The target is an Actinomycetes protein annotated as polyketide cyclase / dehydrase and lipid transport.

Target sequence: MATVSVRQEFAQSPSALWAVVGDPAAAASWIPSVGSATMEGDVRHGVFTDGNPVRERIVAHDDENRTYTYEYVDGPLPLAECVSTIRVDAAGSGSVVSWDAEFTASGDDPAALEKDLEIGIGDIYRAALDEAGRLAQS

Starting binder: MSEIMRMMQRLKKMSPKEKAKEFEKIRKLLERLAEEEIRENGKPSARLKFLYHLYNIKSGIFYKELAKQQ

The predicted pose of the binder on its target:
């Protein structure tokens, strides 16, 4: 079991950040690697910008506490399982967004894959949070 | 394999001109590895497919941003 934890602070309010990151159906609007996303029930059908489809199940969504949790169903990442949580909290006069994943790799050498996945997932999360900050300032 | 991940991690420290050169090196290395794995095993490994995915995402975002500064 491996983990990725990304945290980023913002000058904008928690409500301003949640307006950007808090709707699972709107992932394509703020995650640079995601070209499109649609919902069928509790499953998000995304397409990465390279054309690869990805399916993720939204397992919890709490607007009051500004958090949602989803799990990887299938896609281009070599994941056996992955559960991810986005959370927005107040931090002084601004906010902090936390994006955490717990996962296992699918493949013959899962320890090596987990190292590559930690780097790749972390980079995707950080790029998305940078974009979320730009959007929330509008 | 870990070489490609290290190359990708160093991209943040590079100028746009350096990034473009590095993306070309990464693409060529990925293509060579894919040819070898297809020859040896009939298809690319899951790890190589994942590295290709990361490359495509990172380079796509980079070149899209570069084009906006025409």
């Amino acid at each position: 079991m491996a983990t990725v934890s990304v945290r980023q602070e913002f000058a904008q309010s928690p409500s301003a950040l949640w307006a950007v990151v808090g709707d699972p159906a709107a992932a394509a609007s703020w995650i640079p690697s995601v070209g499109s996303a649609t919902m069928e029930g509790d499953v998000r059908h995304g397409v990465f910008t390279d054309g690869n489809p990805v399916r993720e199940r939204i397992v919890a969504h709490d607007d009051e506490n500004r958090t949602y949790t989803y799990e990887y169903v299938d896609g281009p990442l070599p994941l056996a399982e992955c559960v991810s949580t986005i959370r927005v909290d107040a931090a002084g006069s601004g906010s902090v967004v936390s994006w955490d994943a717990e996962f296992t790799a699918s493949g013959d050498d899962p320890a090596a894959l987990e190292k590559d996945l930690e780097i790749g997932i972390g980079d995707i999360y950080r790029a998305a949070l940078d974009e979320a900050g730009r959007l929330a300032q509008s | 394999m870990s070489e490609i991940m290290r190359m990708m991690q160093r991209l943040k420290k590079m100028s746009p001109k350096e990034k473009a050169k590095e993306f070309e090196k990464i693409r060529k290395l990925l293509e060579r590895l894919a040819e070898e794995e297809i020859r040896e095993n009939g298809k690319p490994s899951a790890r190589l497919k994942f590295l290709y995915h990361l490359y495509n995402i990172k380079s796509g975002i980079f070149y899209k941003e570069l084009a906006k500064q025409q």

Every structure and every change in binding described here is predicted, not measured.

## Round 1: I61V

Binder Ile61, on helix 3, rests against Pro32 in a target loop. I61V is likely a wash, so the starting design remains the parent sequence. Valine still reaches Pro32, which suggests that isoleucine's extra carbon adds little.

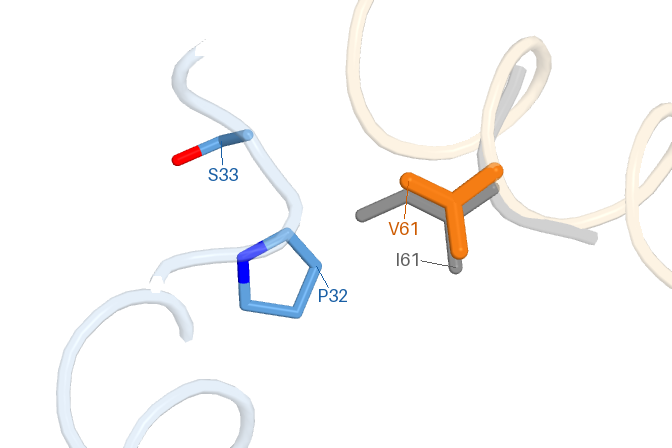
I61V, with the old side chain in gray, the new one in orange, and target Pro32 and Ser33 in blue. In every panel, a dashed line is a polar contact in that particular model; the text counts only contacts that most of the models share.

## Round 2: F50H

Binder Phe50, also on helix 3, lies against target Leu77, Pro78, Asp116 and Leu117. The F50H variant is predicted to keep the binding strength of the parent sequence and is not adopted. Histidine retains all those partners except Leu77, while binder Ile57 picks up target Thr49. One flat ring seems able to stand in for another.

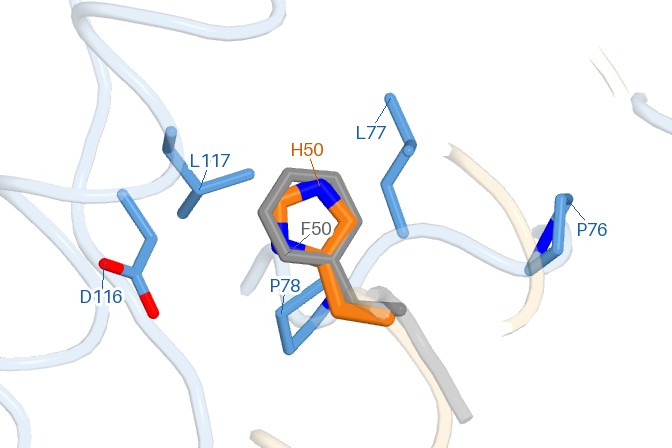
F50H beside target Leu77, Pro78, Asp116 and Leu117.

## Round 3: F50D and I57L

This round replaces Phe50 along with binder Ile57, which touches target Ser33 and Phe48 from helix 3. With F50D and I57L, predicted binding weakens sharply. No reliable bound arrangement emerges, so there are no contacts to interpret. Putting a carboxylate in a mostly hydrophobic patch beside target Asp116 is plausibly costly, but the leucine may contribute too.

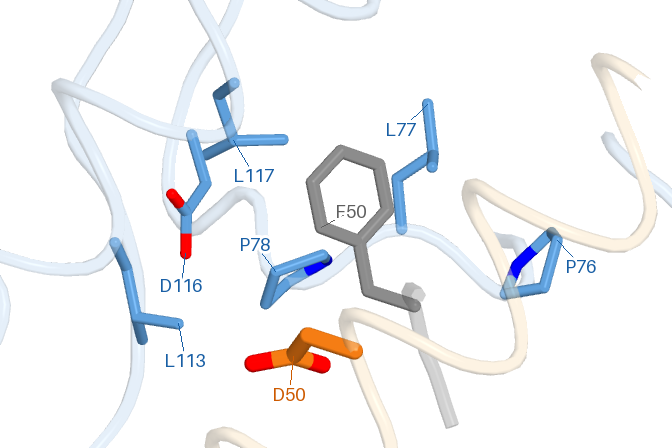
F50D with target Leu77, Pro78, Leu113, Asp116 and Leu117.

## Round 4: L54I and I57V

On binder helix 3, Leu54 covers target Gly120, and Ile57 meets target Ser33 and Phe48. Against the parent sequence, the expected outcome for L54I with I57V is a wash, and neither is kept. Ile54 only grazes target Gly120 and Ile124, while Val57 holds Ser33 but loses Phe48. These small aliphatic changes appear tolerable together.

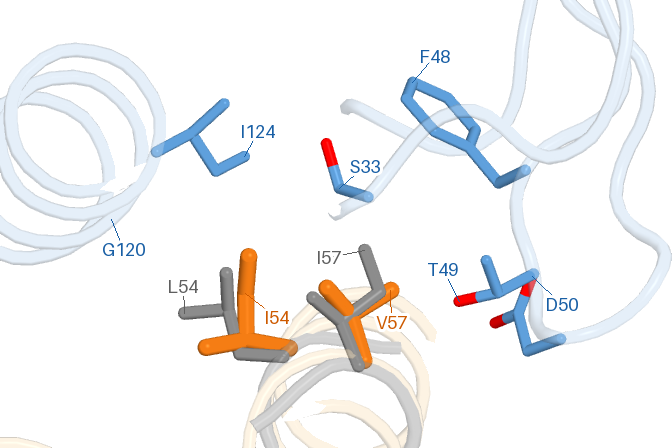
L54I and I57V near target Ser33, Phe48, Gly120 and Ile124.

## Round 5: F50V

F50V removes the binder ring that spans target Leu77, Pro78, Asp116 and Leu117. The replacement is likely a setback. Valine touches target Pro78, Leu113 and Leu117 but misses Leu77 and Asp116, although binder His53 now reaches Leu77. A short, branched side chain probably covers this patch less well than a ring.

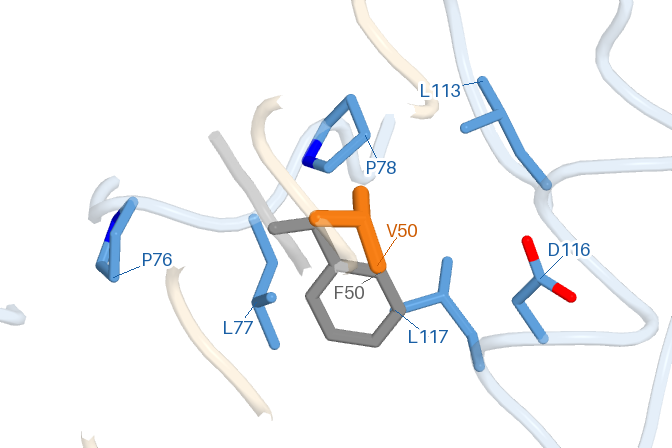
F50V among target Leu77, Pro78, Leu113, Asp116 and Leu117.

## Round 6: F50I

F50I puts a larger branched side chain on the same leucine and proline patch. The modelled interaction loses a great deal of strength against the parent sequence. Ile50 contacts target Pro78, Leu113, Asp116 and Leu117. Nearby, binder Ala46 gains Pro78 and Leu113, binder His53 gains target Leu77, and binder Arg47 loses Leu113. Ring shape may matter more than hydrophobicity, though the contacts don't explain why isoleucine fares worse than valine.

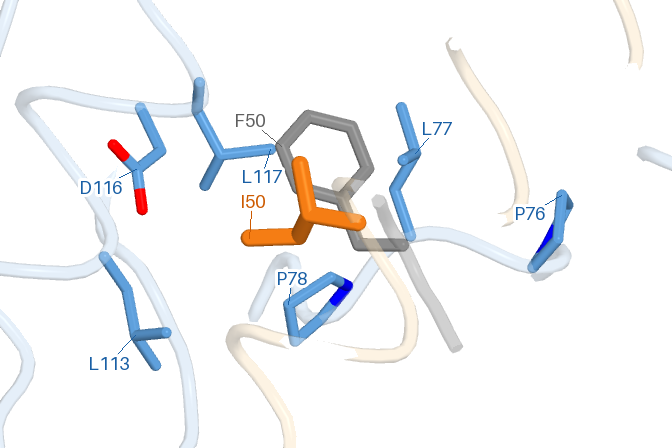
F50I with target Leu77, Pro78, Leu113, Asp116 and Leu117.

## Round 7: Q9I

Binder Gln9, on helix 1, leans on target Ile119. With Q9I, predicted binding holds steady, and the parent sequence stays. Ile9 keeps that contact and binder Met1 joins it, so extra hydrophobic surface here apparently buys little.

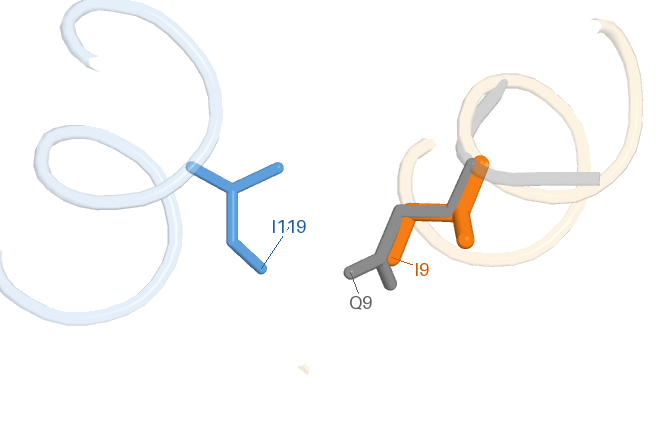
Q9I next to target Ile119.

## Round 8: M5R and K58Y

Binder Met5, on helix 1, touches target Asp116 and Ile119, while Lys58 on helix 3 forms a salt bridge with target Asp123. The computed outcome for M5R with K58Y is a large loss relative to the parent sequence. Arg5 pairs with Asp116 and still meets Ile119, and Tyr58 hydrogen bonds to Asp123. The new charge pair may not repay losing the old one, but the two replacements cannot be judged separately.

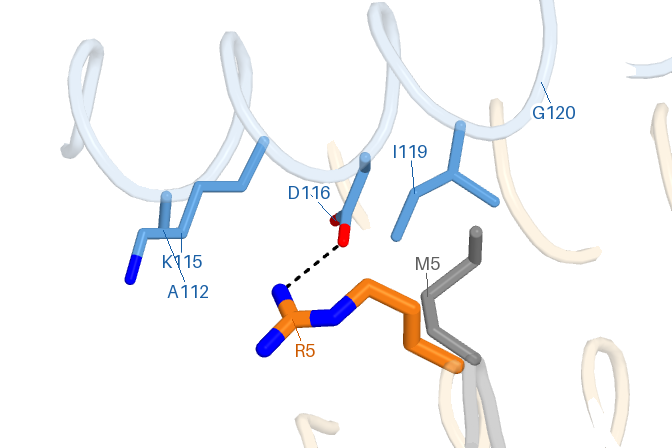
M5R near target Lys115, Asp116 and Ile119.

## Round 9: I57Y

I57Y introduces an aromatic ring where binder Ile57 meets target Ser33 and Phe48. It is likely a setback. Tyrosine keeps Ser33 but trades Phe48 for target Ile124, and binder His53 loses target Pro76. The bulk may disturb neighboring packing, outweighing new hydrogen bonds from binder Ser2 to target Asp116 and a contact from binder Met1 to target Ile119.

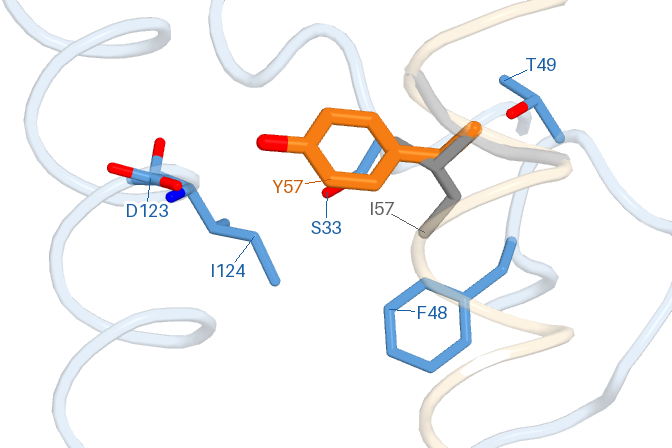
I57Y beside target Ser33, Phe48 and Ile124.

## Round 10: Q9I and H53Y

Binder Gln9 touches target Ile119. Binder His53, on helix 3, sits against target Phe48 and Pro76 and hydrogen bonds to target Asp50. With Q9I and H53Y together, the interaction is predicted to lose much of the parent sequence's strength. Ile9 stays on Ile119. Tyr53 touches target Phe48, Asp50 and Leu77, giving up Pro76 and the hydrogen bond. Since Q9I alone is neutral, suspicion falls on tyrosine, perhaps because it fails to cover Pro76.

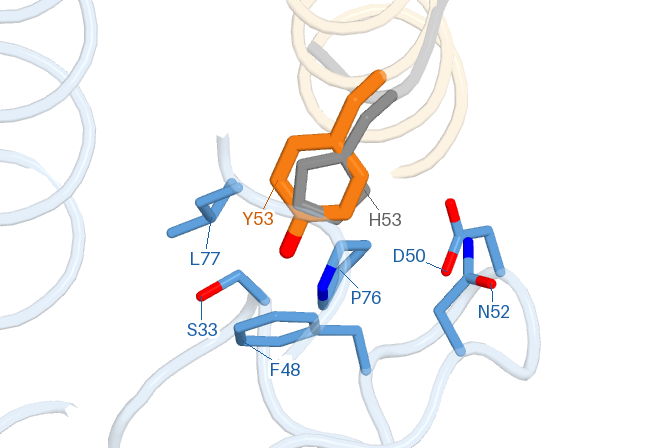
H53Y with target Phe48, Asp50, Pro76 and Leu77.

## Round 11: L51Q and G60N

Neither Leu51 nor Gly60, both on binder helix 3, makes a consistent target contact. With L51Q and G60N, predicted binding improves greatly, and this variant becomes the parent sequence.

Gln51 hydrogen bonds to target Asp116, and Asn60 to the backbone of target Thr49. Binder Arg47 also adds packing against Asp116. Two idle positions now engage a target helix and a target loop, plausibly securing helix 3 on both sides of its hydrophobic contacts. How the credit divides between the replacements is unknown.

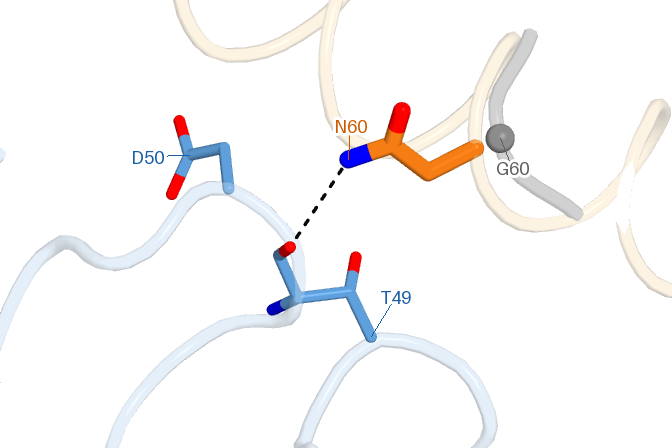
G60N beside target Thr49 and Asp50.

## Round 12: I57M

In the new parent sequence, binder Ile57 contacts target Ser33 and Ile124. Compared with that parent, the predicted outcome for I57M is a loss. Methionine has the same partners, and binder His53 gains target Leu77, so the contacts offer no clear cause. Given the valine and tyrosine results, this position may prefer a compact, branched side chain.

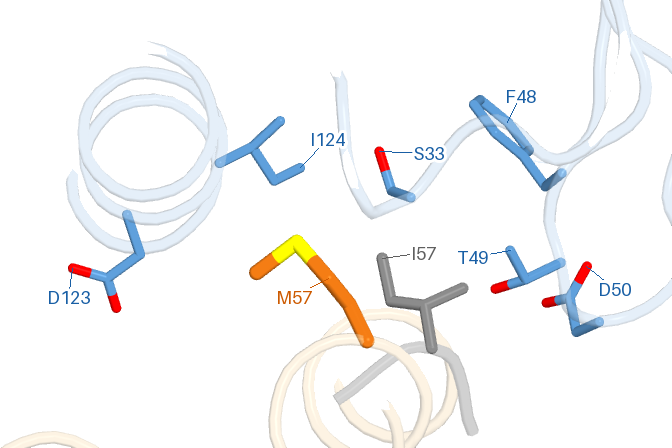
I57M near target Ser33, Phe48 and Ile124.

## Round 13: I61V

Binder Ile61 now touches both Pro32 and Ser33 of the target. I61V is likely a wash in this background too, and isoleucine stays. Valine retains only Pro32, suggesting that the Ser33 contact is worth little.

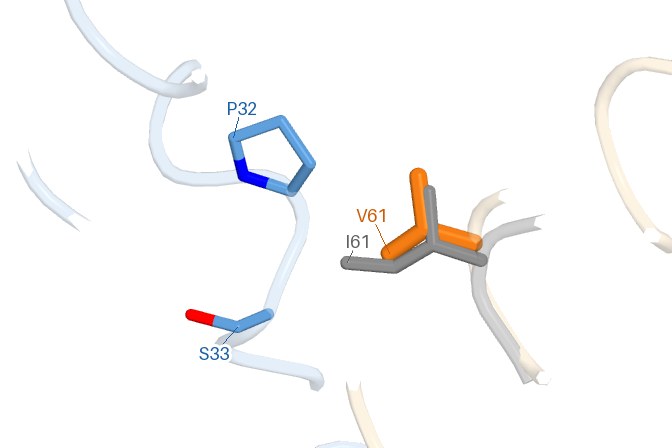
I61V with target Pro32 and Ser33.

## Round 14: H53W

Binder His53 lies against target Phe48 and Pro76 and now hydrogen bonds to target Asp50 and Asn52. The H53W variant's modelled interaction gains strength over the parent sequence, so the replacement is carried forward.

Tryptophan keeps Phe48 and Pro76 and extends to target Leu77 and Ile124. Both hydrogen bonds disappear, as does the contact between binder Asn56 and target Asp50. The broad indole probably buries enough hydrophobic surface to more than compensate, and unlike tyrosine it reaches Leu77 without leaving Pro76.

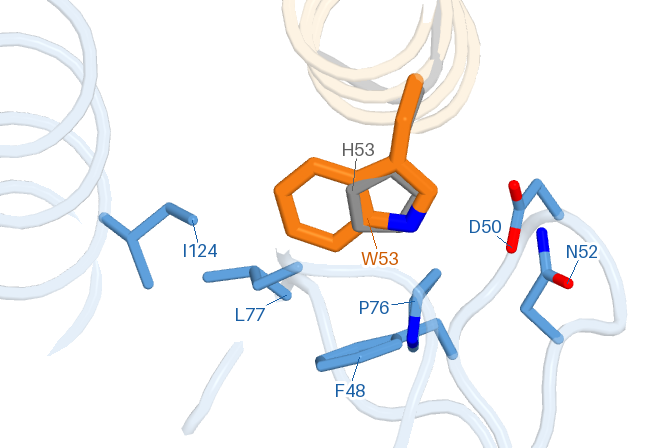
H53W among target Phe48, Asp50, Asn52, Pro76, Leu77 and Ile124.

## Round 15: L33Y

Binder Leu33, on helix 2, has no persistent contact with the target. With L33Y, binding is expected to hold steady, and the parent sequence is unchanged. Tyrosine finds no partner either, presumably because it lies away from the interface.

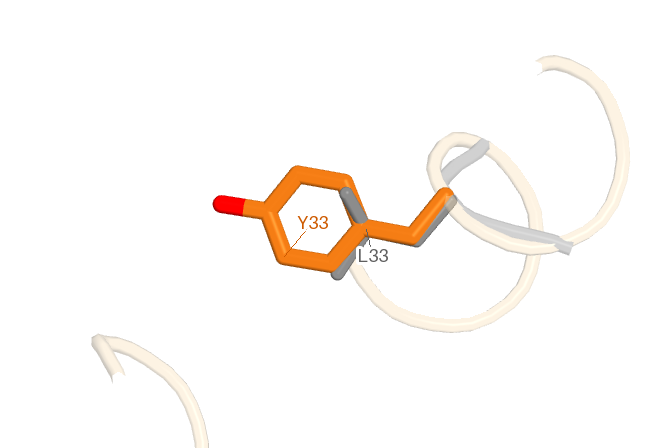
L33Y, with no target residue close enough to draw.

## Round 16: I4V and I61V

Binder Ile4, on helix 1, has no regular target partner, whereas Ile61 meets target Pro32 and Ser33. Relative to the parent sequence, the computed outcome for I4V with I61V is a wash, and neither is retained. Val4 remains unengaged and Val61 touches only Pro32, consistent with the earlier tolerance for that trim.

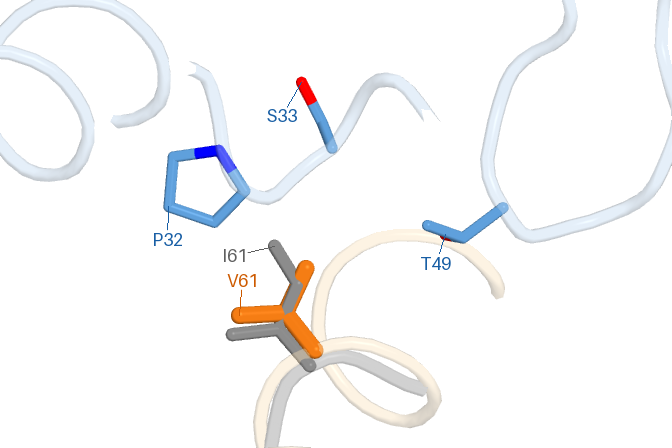
I61V near target Pro32, Ser33 and Thr49.

## Round 17: K21A and I38L

Lys21 and Ile38 sit on binder helix 2 without lasting target contacts. K21A with I38L is likely a wash, so the parent sequence stands. Neither new side chain engages the target, which probably accounts for the result.

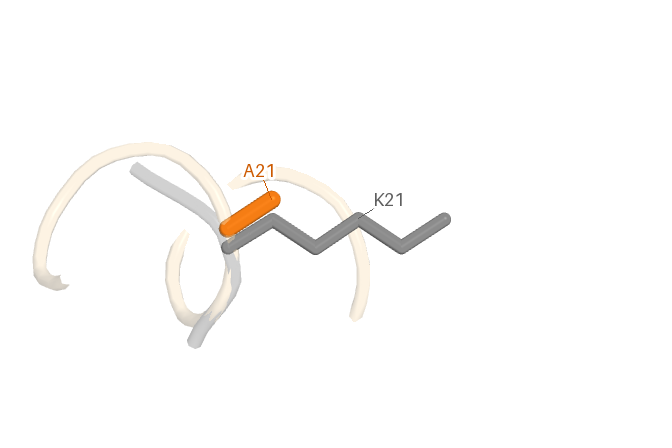
K21A, with no target residue near enough to show.

## What the predictions favor

The best design carries L51Q, G60N and H53W, and is predicted to bind far better than the start, with a confidently modelled interface.

Final binder: MSEIMRMMQRLKKMSPKEKAKEFEKIRKLLERLAEEEIRENGKPSARLKFQYWLYNIKSNIFYKELAKQQ

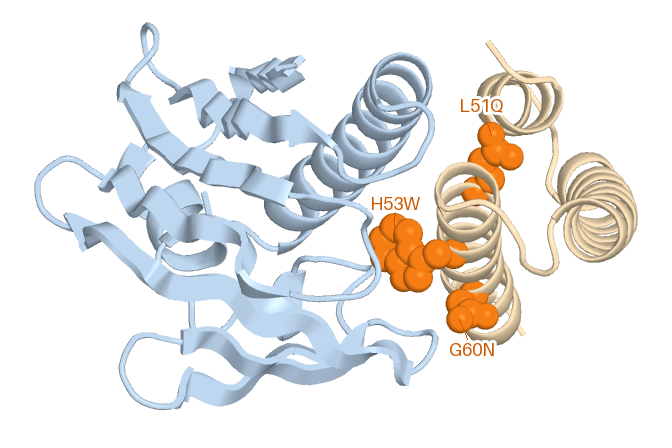
The final complex, with the target in pale blue, the binder in pale orange, and the side chains from L51Q, H53W and G60N as orange spheres.

The predictions favor a hydrophobic face on binder helix 3 with polar contacts around it. Position 50 does best with a flat ring, phenylalanine or histidine, against target Pro78 and Leu117. Position 53 favors tryptophan, spanning target Phe48, Pro76, Leu77 and Ile124. Branched aliphatic residues suit binder positions 54, 57 and 61, with some room for conservative changes.

Around that face, the largest predicted gain comes from binder Gln51 and Asn60 together, which hydrogen bond to target Asp116 and the Thr49 backbone. The best design also keeps salt bridges from binder Arg47 to target Asp116 and from binder Lys12 and Lys58 to target Asp123, while Met1, Met5 and Gln9 of the binder cover target Ile119.

The predictions argue against valine or isoleucine at binder position 50, tyrosine or methionine at 57, and probably tyrosine at 53. F50D with I57L and M5R with K58Y are strongly disfavored as pairs. The replacements tried away from the interface make little predicted difference.